# Designing an antibody Fv against an O-methyltransferase

Our target is an O-methyltransferase: MRRQPLSPLSFSDETHRTLHIMEKYQPLLKQLEKTATQYTNIAPENGQFLSILIGAIKAQNVLEVGTSNGYSSIWIAAALKKTGGRLITLEFDPTRAAEAEAHLQEVGLDGIVEVRVGNALDEIPKCDATFDLVFLDAEKSEYRRYLELVLPNIRSGGLIVADDTVTMRDEMPDYIEYVFNTPTLHSVDIPLDDGVILSYKTDPFCSITC

Our starting Fv, with VH and VL each numbered sequentially: VH: QVQLQESGPGLVKPSETLSLTCTVSGFSISDGEWHWVRQAPGKGLEWLGVIYGSGVTDYNTPFTSRLTISVDTSKNQFSLKLSSVTAADTAVYYCAREKGDALDHWGQGTLVTVSS VL: EIVLTQSPDFQSVTPKEKVTITCRASQSVNKFLHWYQQKPDQSPKLLIKHATKLESGIPSRFSGSGSGTDFTLTINSLEAEDAATYYCQQGLQYPWTFGQGTKLEIK

A model of the two together, with the target as the first chain:
């Protein structure tokens, strides 16, 4: 028998209490999408992808390199609210960082997000957390340097997501070589939006199947 | 500046429907998340439910069969209906605005007494 | 449902003293724990959001601490106007829940 849809304002899967967590954030996310080109924000599909990864690995500590106005930070932090985790996000431009902080406060995610202003190459070494997931979305020519700095602080079984890896591939040849040739990194190209490389960090004494 | 004001009858007969309206000024109701909280005389605060600007609702478990929260964006108002009331539903009823996951603006509250 | 248990239920205190109120959650609420003040015949007023963040306009003698299951509201130098009932509230998940309240009176 055909199921009657929920209210005309919702397409949830019949359990309204747990599945409308992102509904609260949609008004702000849609507002920010109107200026996505100006702030070089990810597509909504990439936000959904990050949210799914965070939930699947039950991430507790996430690093984002490239906050901009906080668009992707909202997707990440909303997922972390469910896992009980937190986000550190790095932004070079203090004006953009202030915008991101204001947006996070507006939707009540500022309690689990720390926005740090500064050059990512200087700020990554100051992070003393062990990360479950690292999202790279800042200067493309620096992706390898970012990853090398943070890699010791990514847990075995942790994930790295690099954005723009199709459209900006020519700006990151050293990153591409690194993630596909480093024995402890298992990487795949994903043709999502402008391209994503997903990498999985393994223990040098344990294969991906361990 | 955001302001919320409850209105509605202060006396409701048992078995009837308690009906309240919260009028919001200084903020568009379609952009927020709006809550009802009540407080029986001499007792603590009890969360009743929420409505988002989109119309999506969530209700506290004991009230799922009796409670309806609705929004009227043209009047910048949201409403509470609680059916089949008893003396146990006598309380001060507050409307409130969510900021993040806390309630940063509250109405003044309105006492509703359930009595014959 | 996440149950919040406050302690004490009631406290009679002398002005200028330090007051602590605790809130214990039945399961972790991370930092999604908030504190409200309610004076007689008034609406609740948000004091502290996310365990530690003081709301604008709230005096600095109020502070909050904690994470997970155990939280504390502190009034470092009590003033007469602080006589009120204080509630914690978790905002991690619906249904939202409040502690039973802690009433402070001035000796």
């Amino acid at each position: 028998m055909r199921r009657q849809p929920l209210s005309p304002l919702s397409f949830s899967d019949e359990t309204h209490r747990t599945l409308h967590i992102m509904e609260k954030y949609q008004p702000l996310l849609k507002q920010l999408e109107k200026t996505a080109t100006q702030y070089t924000n990810i597509a909504p599909e990439n936000g959904q992808f990050l949210s799914i990864l965070i939930g699947a690995i039950k991430a507790q500590n996430v690093l984002e390199v490239g906050t901009s106005n906080g668009y992707s930070s909202i997707w990440i932090a909303a997922a972390l609210k469910k896992t009980g985790g937190r986000l550190i996000t790095l932004e070079f431009d203090p004006t953009r960082a202030a915008e991101a902080e204001a947006h996070l406060q507006e939707v009540g995610l500022d309690g689990i997000v720390e926005v740090r202003v500064g050059n990512a190459l200087d700020e990554i070494p100051k992070c003393d957390a062990t990360f479950d997931l690292v999202f790279l979305d800042a200067e493309k020519s620096e992706y390898r340097r970012y990853l090398e700095l943070v890699l010791p602080n990514i847990r075995s079984g942790g994930l790295i997501v690099a954005d723009d890896t199709v459209t900006m591939r020519d700006e990151m040849p050293d990153y591409i070589e690194y993630v596909f040739n480093t024995p402890t990194l298992h990487s795949v190209d994903i043709p999502l939006d402008d391209g994503v490389i997903l990498s999985y960090k393994t223990d040098p004494f344990c294969s991906i199947t361990c | 500046q955001v302001q919320l004001q409850e209105s509605g009858p202060g006396l409701v007969k048992p078995s009837e429907t308690l009906s309240l309206t919260c009028t919001v000024s200084g903020f568009s109701i379609s952009d927020g998340e709006w809550h009802w909280v009540r407080q029986a005389p001499g007792k603590g605060l009890e969360w009743l439910g929420v409505i988002y600007g989109s119309g999506v609702t969530d209700y506290n478990t004991p009230f799922t069969s009796r409670l309806t929260i609705s929004v009227d964006t043209s009047k910048n108002q949201f409403s509470l209906k609680l059916s089949s009331v008893t003396a146990a539903d006598t309380a001060v009823y507050y409307c409130a605005r969510e900021k993040g996951d806390a309630l940063d603006h509250w109405g003044q509250g309105t006492l509703v007494t359930v009595s014959s | 449902e996440i149950v919040l248990t406050q302690s004490p239920d009631f406290q009679s205190v002398t002005p200028k003293e330090k007051v602590t109120i605790t809130c214990r959650a039945s399961q972790s609420v991370n930092k999604f724990l908030h504190w409200y003040q309610q004076k007689p015949d008034q609406s609740p007023k948000l004091l502290i959001k996310h365990a530690t963040k003081l709301e604008s306009g709230i005096p600095s003698r109020f502070s909050g601490s904690g994470s997970g299951t155990d939280f504390t509201l502190t009034i470092n130098s009590l003033e007469a106007e602080d006589a009120a009932t204080y509630y914690c509230q978790q905002g991690l998940q619906y249904p939202w829940t409040f502690g039973q309240g802690t009433k402070l009176e001035i000796k």

Every structure and every gain or loss in binding here comes from a computer prediction, and none is measured.

## VL Phe32Leu

Let's talk about VL Phe32Leu. It is predicted to hurt binding. This change in CDR-L1 trades an aromatic ring for a smaller, branched side chain. Neither version is placed reliably on the target, so contacts can't tell us why. The starting design remains our baseline, the best design so far.

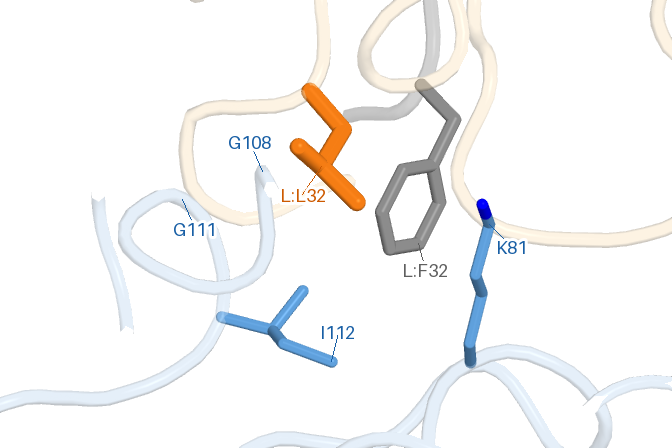
VL Phe32Leu, with the old side chain in gray, the new one in orange, and target Lys81, Gly108, Gly111 and Ile112 in blue. Throughout, dashed lines are the polar contacts of just the one model drawn; some don't hold up in repeat predictions, and the text doesn't count them.

## VH Glu98Asp

The VH Glu98Asp mutant looks like a far better binder than the baseline in the prediction. We now get a well-defined complex, where Asp98 in CDR-H3 forms a salt bridge with target Lys24. The charge is the same and the side chain is one methylene shorter, so the gain plausibly comes from where the carboxylate sits. We carry this change forward.

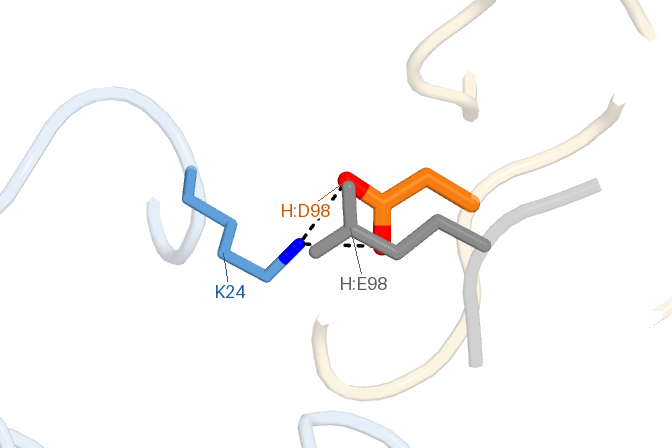
VH Glu98Asp with target Lys24.

## VH Tyr52Trp

Within the binder, VH Tyr52Trp sharply decreases predicted affinity. Tyr52, in CDR-H2, lies against target Glu23 and Lys24, both in a helix. With tryptophan, the Fv has no dependable placement. Perhaps the larger ring system fits poorly there, or the tyrosine hydroxyl matters. We keep tyrosine.

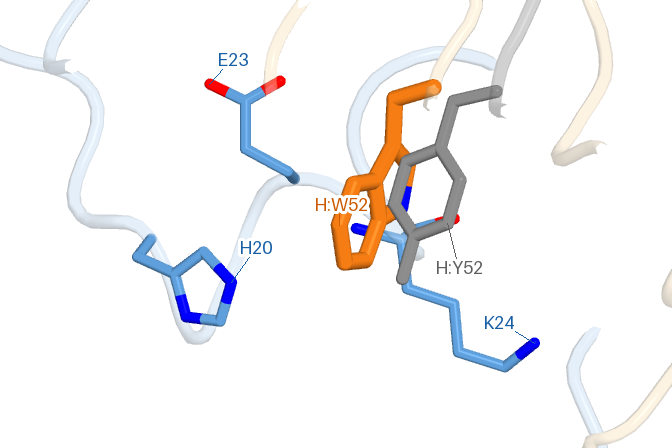
VH Tyr52Trp with target His20, Glu23 and Lys24.

## VH Val56His

Let's turn to VH Val56His. It is expected to hurt binding badly. Val56, also in CDR-H2, rests against target Glu23, and with histidine the whole arrangement becomes uncertain. Glutamate has a nonpolar stretch below its charge, which may suit compact valine better than a larger, polar ring. Valine stays.

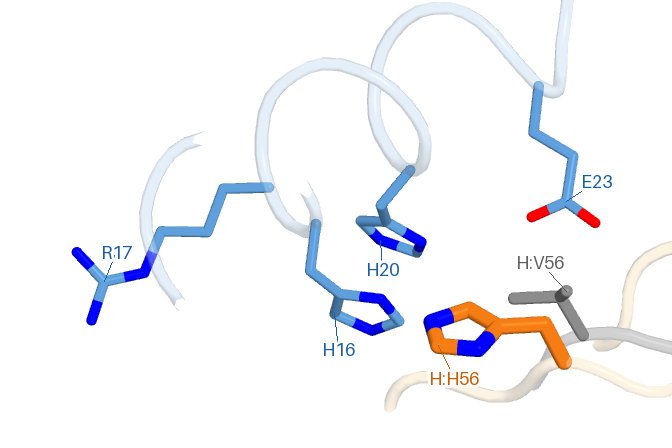
VH Val56His with target His16, Arg17, His20 and Glu23.

## VH Tyr52Ile, Gly100Ser and Asp101Asn

The mutant combining VH Tyr52Ile, Gly100Ser and Asp101Asn looks, as modelled, like a far worse binder. In the baseline, the Tyr52 ring meets target Glu23 and Lys24. In CDR-H3, Gly100 grazes target Lys24 and Glu106 through Gly108, while Asp101 forms salt bridges with target Lys24 and Lys81. The mutant has no clear binding mode. Losing the charge is a reasonable suspect, but we can't separate it from the other changes. We keep none of them.

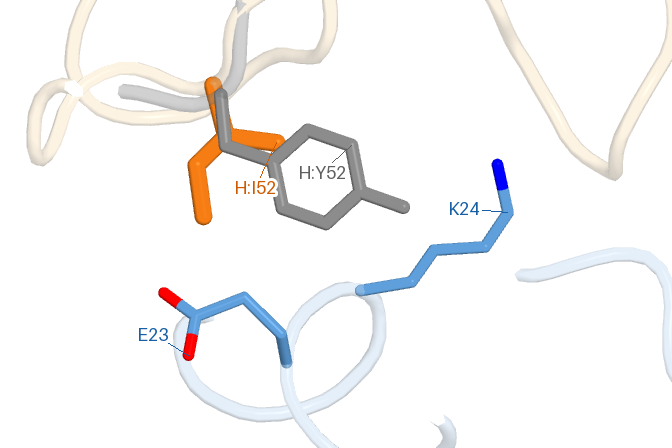
VH Tyr52Ile with target Glu23 and Lys24, the mutant overlaid on the baseline pose.

## VH Asp101Phe

On its own, VH Asp101Phe greatly decreases computed affinity. Phenylalanine cannot replace the aspartate's salt bridges to target Lys24 and Lys81, and the Fv no longer settles convincingly. This suggests that those lysines need a negative partner more than a hydrophobic one. Aspartate stays.

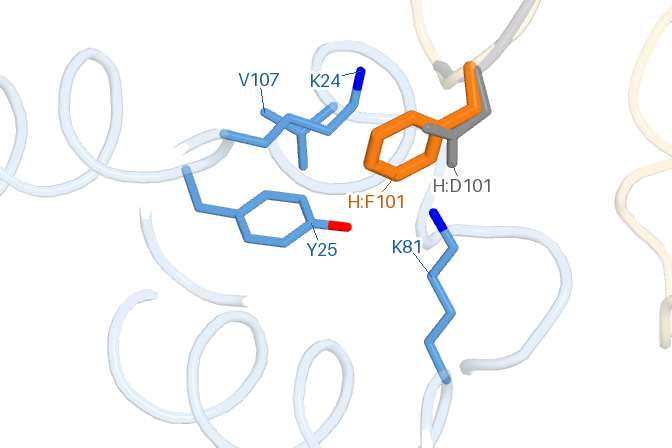
VH Asp101Phe overlaid on the baseline pose, with target Lys24, Tyr25, Lys81 and Val107.

## VL Gly91Gln

Let's talk about VL Gly91Gln. It is predicted to hurt binding severely. Gly91, in CDR-L3, just brushes target Lys81, and glutamine leaves us without a trustworthy complex. The loop may lack room for a long side chain, or need glycine's backbone freedom, but so light a contact doesn't settle the question. The baseline holds.

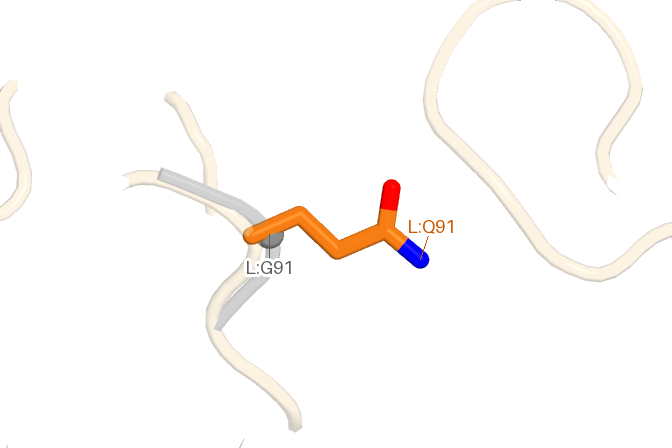
VL Gly91Gln, with the mutant overlaid on the baseline pose.

## VH Gly100Ala

The VH Gly100Ala mutant looks like a far better binder in the prediction. Glycine only skims target Lys24, Glu106, Val107 and Gly108, whereas alanine sits snugly against Val107. A methyl group is a natural partner for that hydrophobic side chain, and it may also steady CDR-H3. Ala100 joins Asp98 in the baseline VH.

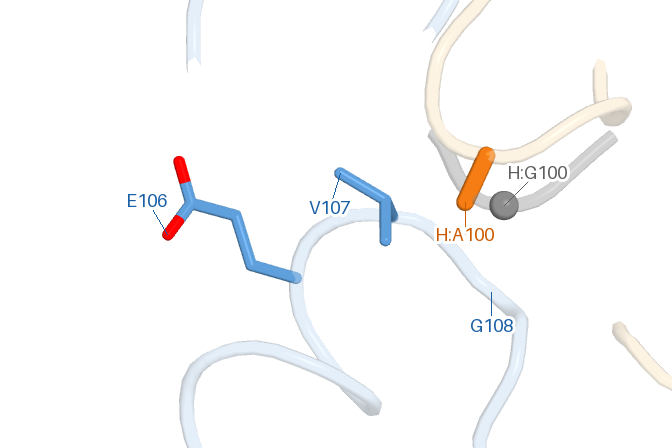
VH Gly100Ala with target Glu106, Val107 and Gly108.

## VH Thr57Tyr and Asp101Leu, with VL Lys53Ile

Together, VH Thr57Tyr, VH Asp101Leu and VL Lys53Ile strongly decrease predicted affinity. VH Thr57, in CDR-H2, has no consistent target contact. But VH Asp101 pairs with target Lys24 and Lys81, and VL Lys53, in CDR-L2, forms a salt bridge with target Asp110. Both charged residues become hydrophobic, which may be why the complex turns uncertain, although we can't apportion the blame. We discard all three changes.

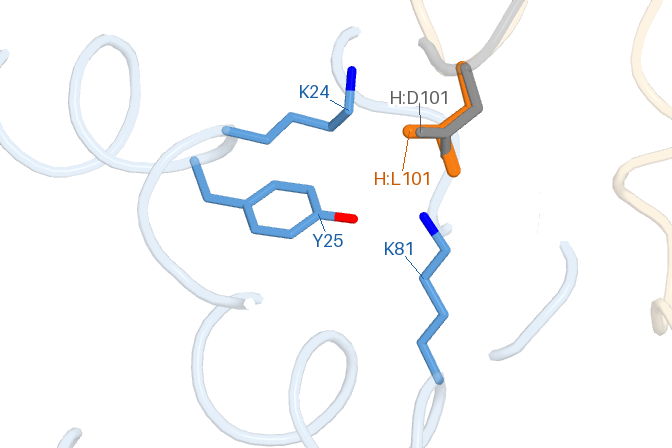
VH Asp101Leu overlaid on the baseline pose, with target Lys24, Tyr25 and Lys81.

## VL Asn30Gly, Phe32Tyr and Leu92Gly

Now consider VL Asn30Gly, Phe32Tyr and Leu92Gly. The combination is expected to hurt binding considerably. In the baseline VL, Asn30 in CDR-L1 lightly touches target Gly111 and Ile112, Phe32 leans on target Lys81 and Ile112, and Leu92 in CDR-L3 also meets Lys81. The mutant can't be placed with confidence. The glycines remove side chains and tyrosine adds a hydroxyl, so a nonpolar cradle for target Lys81 may be disrupted. The baseline is unchanged.

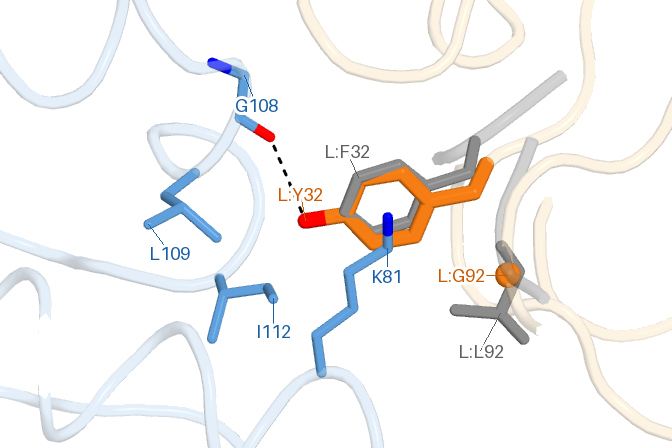
VL Phe32Tyr and Leu92Gly with target Lys81, Gly108, Leu109 and Ile112.

## VH Tyr52Trp, with VL Asn30Gly and Leu92Gln

The mutant with VH Tyr52Trp, VL Asn30Gly and VL Leu92Gln looks like a far worse binder, as modelled. The Fv shifts, and VH Trp52 reaches target His20 as well as Glu23 and Lys24. VL Gly30 loses the light touch on target Gly111 and Ile112. VL Gln92 exchanges packing against target Lys81 for a hydrogen bond to its backbone, and the VL Gly91 backbone gains a hydrogen bond to that lysine too.

These contacts don't readily explain so large a drop. Tryptophan is a suspect, given its earlier result alone. Notice that extra hydrogen bonds need not make a better design. We keep the baseline.

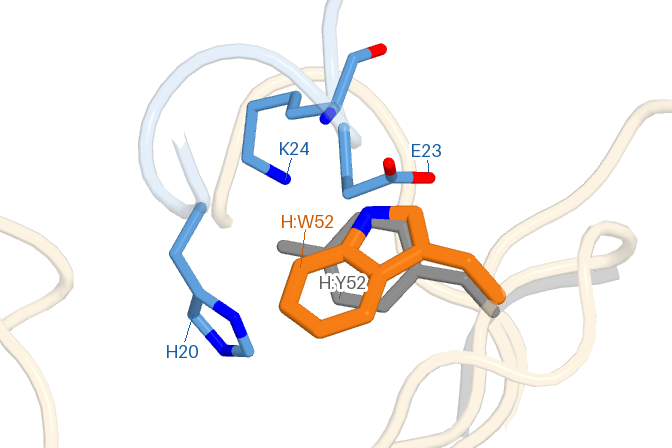
VH Tyr52Trp with target His20, Glu23 and Lys24.

## VL Lys53Thr

Within the binder, VL Lys53Thr decreases predicted affinity. Lysine reaches target Asp110 to form a salt bridge, while short, neutral threonine makes no lasting contact. Since this is the only change, we can reasonably infer that the charge pair contributes. Lysine stays.

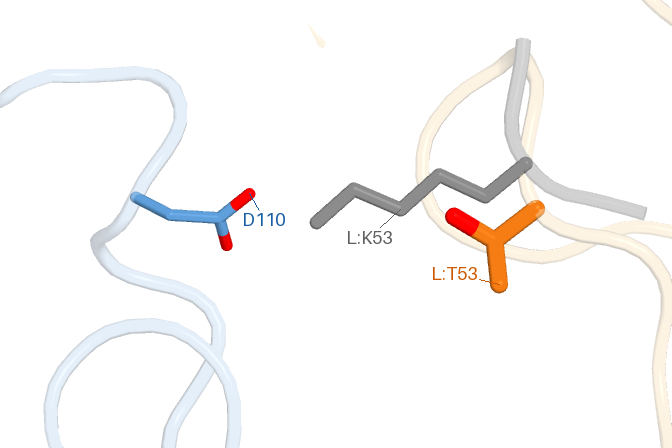
VL Lys53Thr with target Asp110.

## VH Glu33Asn and Leu103Phe, with VL His50Ser

Let's talk about VH Glu33Asn, VH Leu103Phe and VL His50Ser. Together they are predicted to help binding. In CDR-H1, Asn33 gives up glutamate's salt bridge to target Lys24, but still lies against that lysine and hydrogen-bonds to its backbone. VH position 103, in CDR-H3, has no persistent target contact before or after. In CDR-L2, Ser50 loses histidine's contact with target Gly108.

Elsewhere, hydrogen bonds appear between VH Asp58 and target His20, and between the VL Gly91 backbone and target Lys81. VH Asp101 loses its packing against target Lys24 but keeps the salt bridge. With VH Asp98 also there, that lysine may simply not need another acid. No single change can claim the credit, and all three enter the baseline.

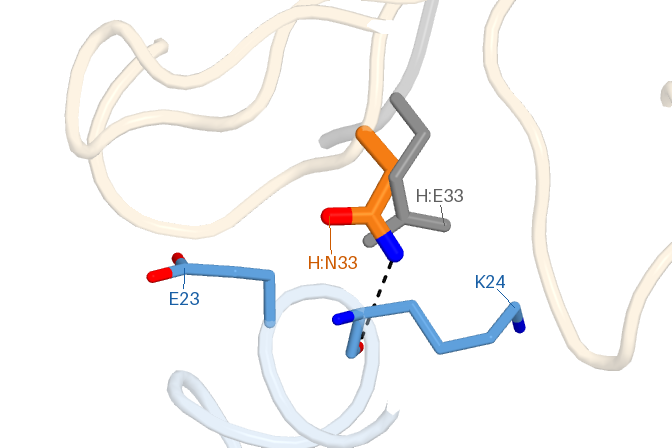
VH Glu33Asn with target Glu23 and Lys24.

## VH Asn33Glu and Phe103Leu, with VL Lys53Thr

The mutant with VH Asn33Glu, VH Phe103Leu and VL Lys53Thr looks like a worse binder in the prediction. The Fv moves. VH Glu33 regains its salt bridge to target Lys24 in place of asparagine's backbone bond and packing, and VH Leu103 still makes no steady contact. VH Asp101 rests against target Lys24 again, but VH Asp58 loses its hydrogen bond to target His20, and the VL salt bridge to target Asp110 goes.

VL Lys53Thr is unfavorable by itself, so we can't tell what the two reversions cost. We leave the baseline alone.

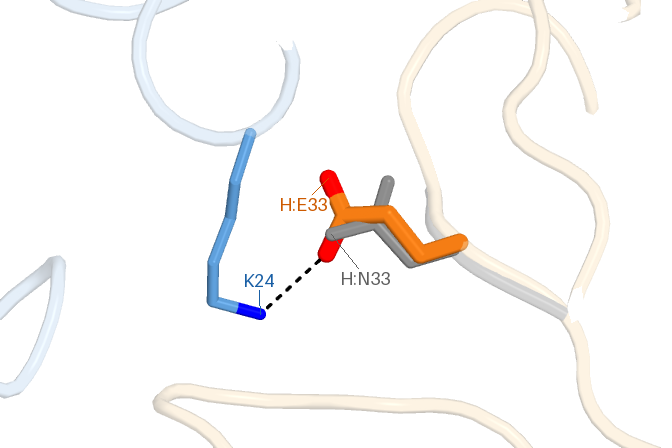
VH Asn33Glu with target Lys24, the baseline binder overlaid on the mutant's pose.

## VH Tyr52Leu

Within the binder, VH Tyr52Leu decreases computed affinity. Leucine meets target His20 and Glu23, where tyrosine meets Glu23 and Lys24. As the Fv shifts, VH Asn33 loses its hold on target Lys24, and VH Ser54 loses a hydrogen bond to target Glu23. Since both leucine and tryptophan fare worse, tyrosine's particular shape may keep the neighboring residues aligned. We retain it.

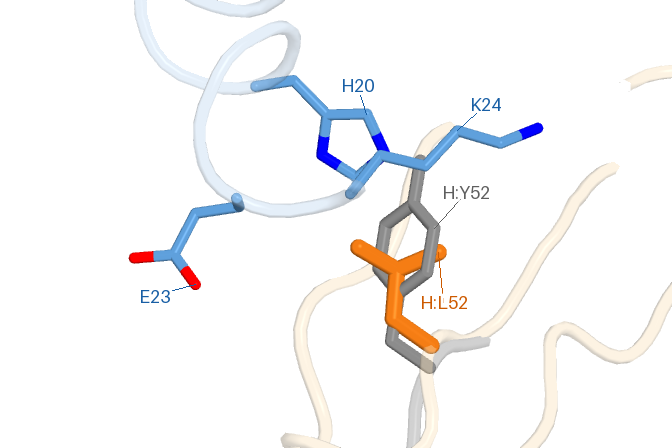
VH Tyr52Leu with target His20, Glu23 and Lys24, the baseline binder overlaid on the mutant's pose.

## What this target wants from a binder

The best design carries VH Glu33Asn, Glu98Asp, Gly100Ala and Leu103Phe, plus VL His50Ser. Its interface is modelled with confidence, and it is predicted to bind far better than the start.

Here is its sequence: VH: QVQLQESGPGLVKPSETLSLTCTVSGFSISDGNWHWVRQAPGKGLEWLGVIYGSGVTDYNTPFTSRLTISVDTSKNQFSLKLSSVTAADTAVYYCARDKADAFDHWGQGTLVTVSS VL: EIVLTQSPDFQSVTPKEKVTITCRASQSVNKFLHWYQQKPDQSPKLLIKSATKLESGIPSRFSGSGSGTDFTLTINSLEAEDAATYYCQQGLQYPWTFGQGTKLEIK

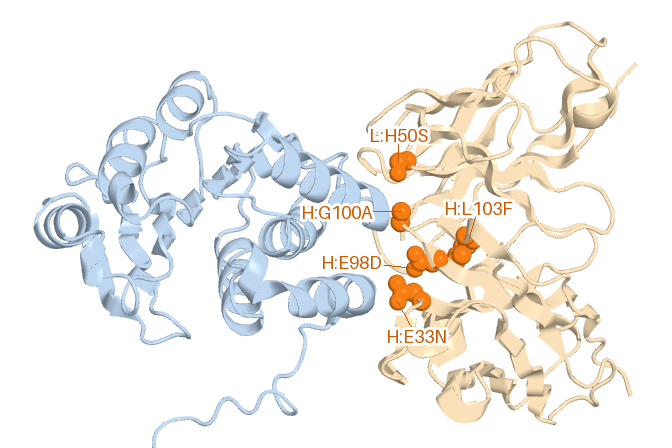
The final complex, with the target in pale blue, the binder in pale orange, and side chains that differ from the start as orange spheres.

The predictions favor a binder organized around target Lys24 and Lys81, with charges matched. That means VH Asp98 for Lys24, VH Asp101 for both lysines, and VL Lys53 for target Asp110.

They also favor a close fit. Along the target helix bearing His20, Glu23 and Lys24, VH Tyr52 and Val56 supply packing, while VH Asn33, Ser54 and Asp58 supply hydrogen bonds. Target Lys81 is flanked by hydrophobic VL Phe32 and Leu92 and bonded by the VL Gly91 backbone. At VH position 100, alanine is favored over glycine, though its contact with target Val107 is not among those that stand out in the final complex.

Finally, the predictions argue against removing the charge at VH 101 or VL 53, putting larger polar side chains at VH 56 or VL 91, and replacing the rings of VH Tyr52 or VL Phe32.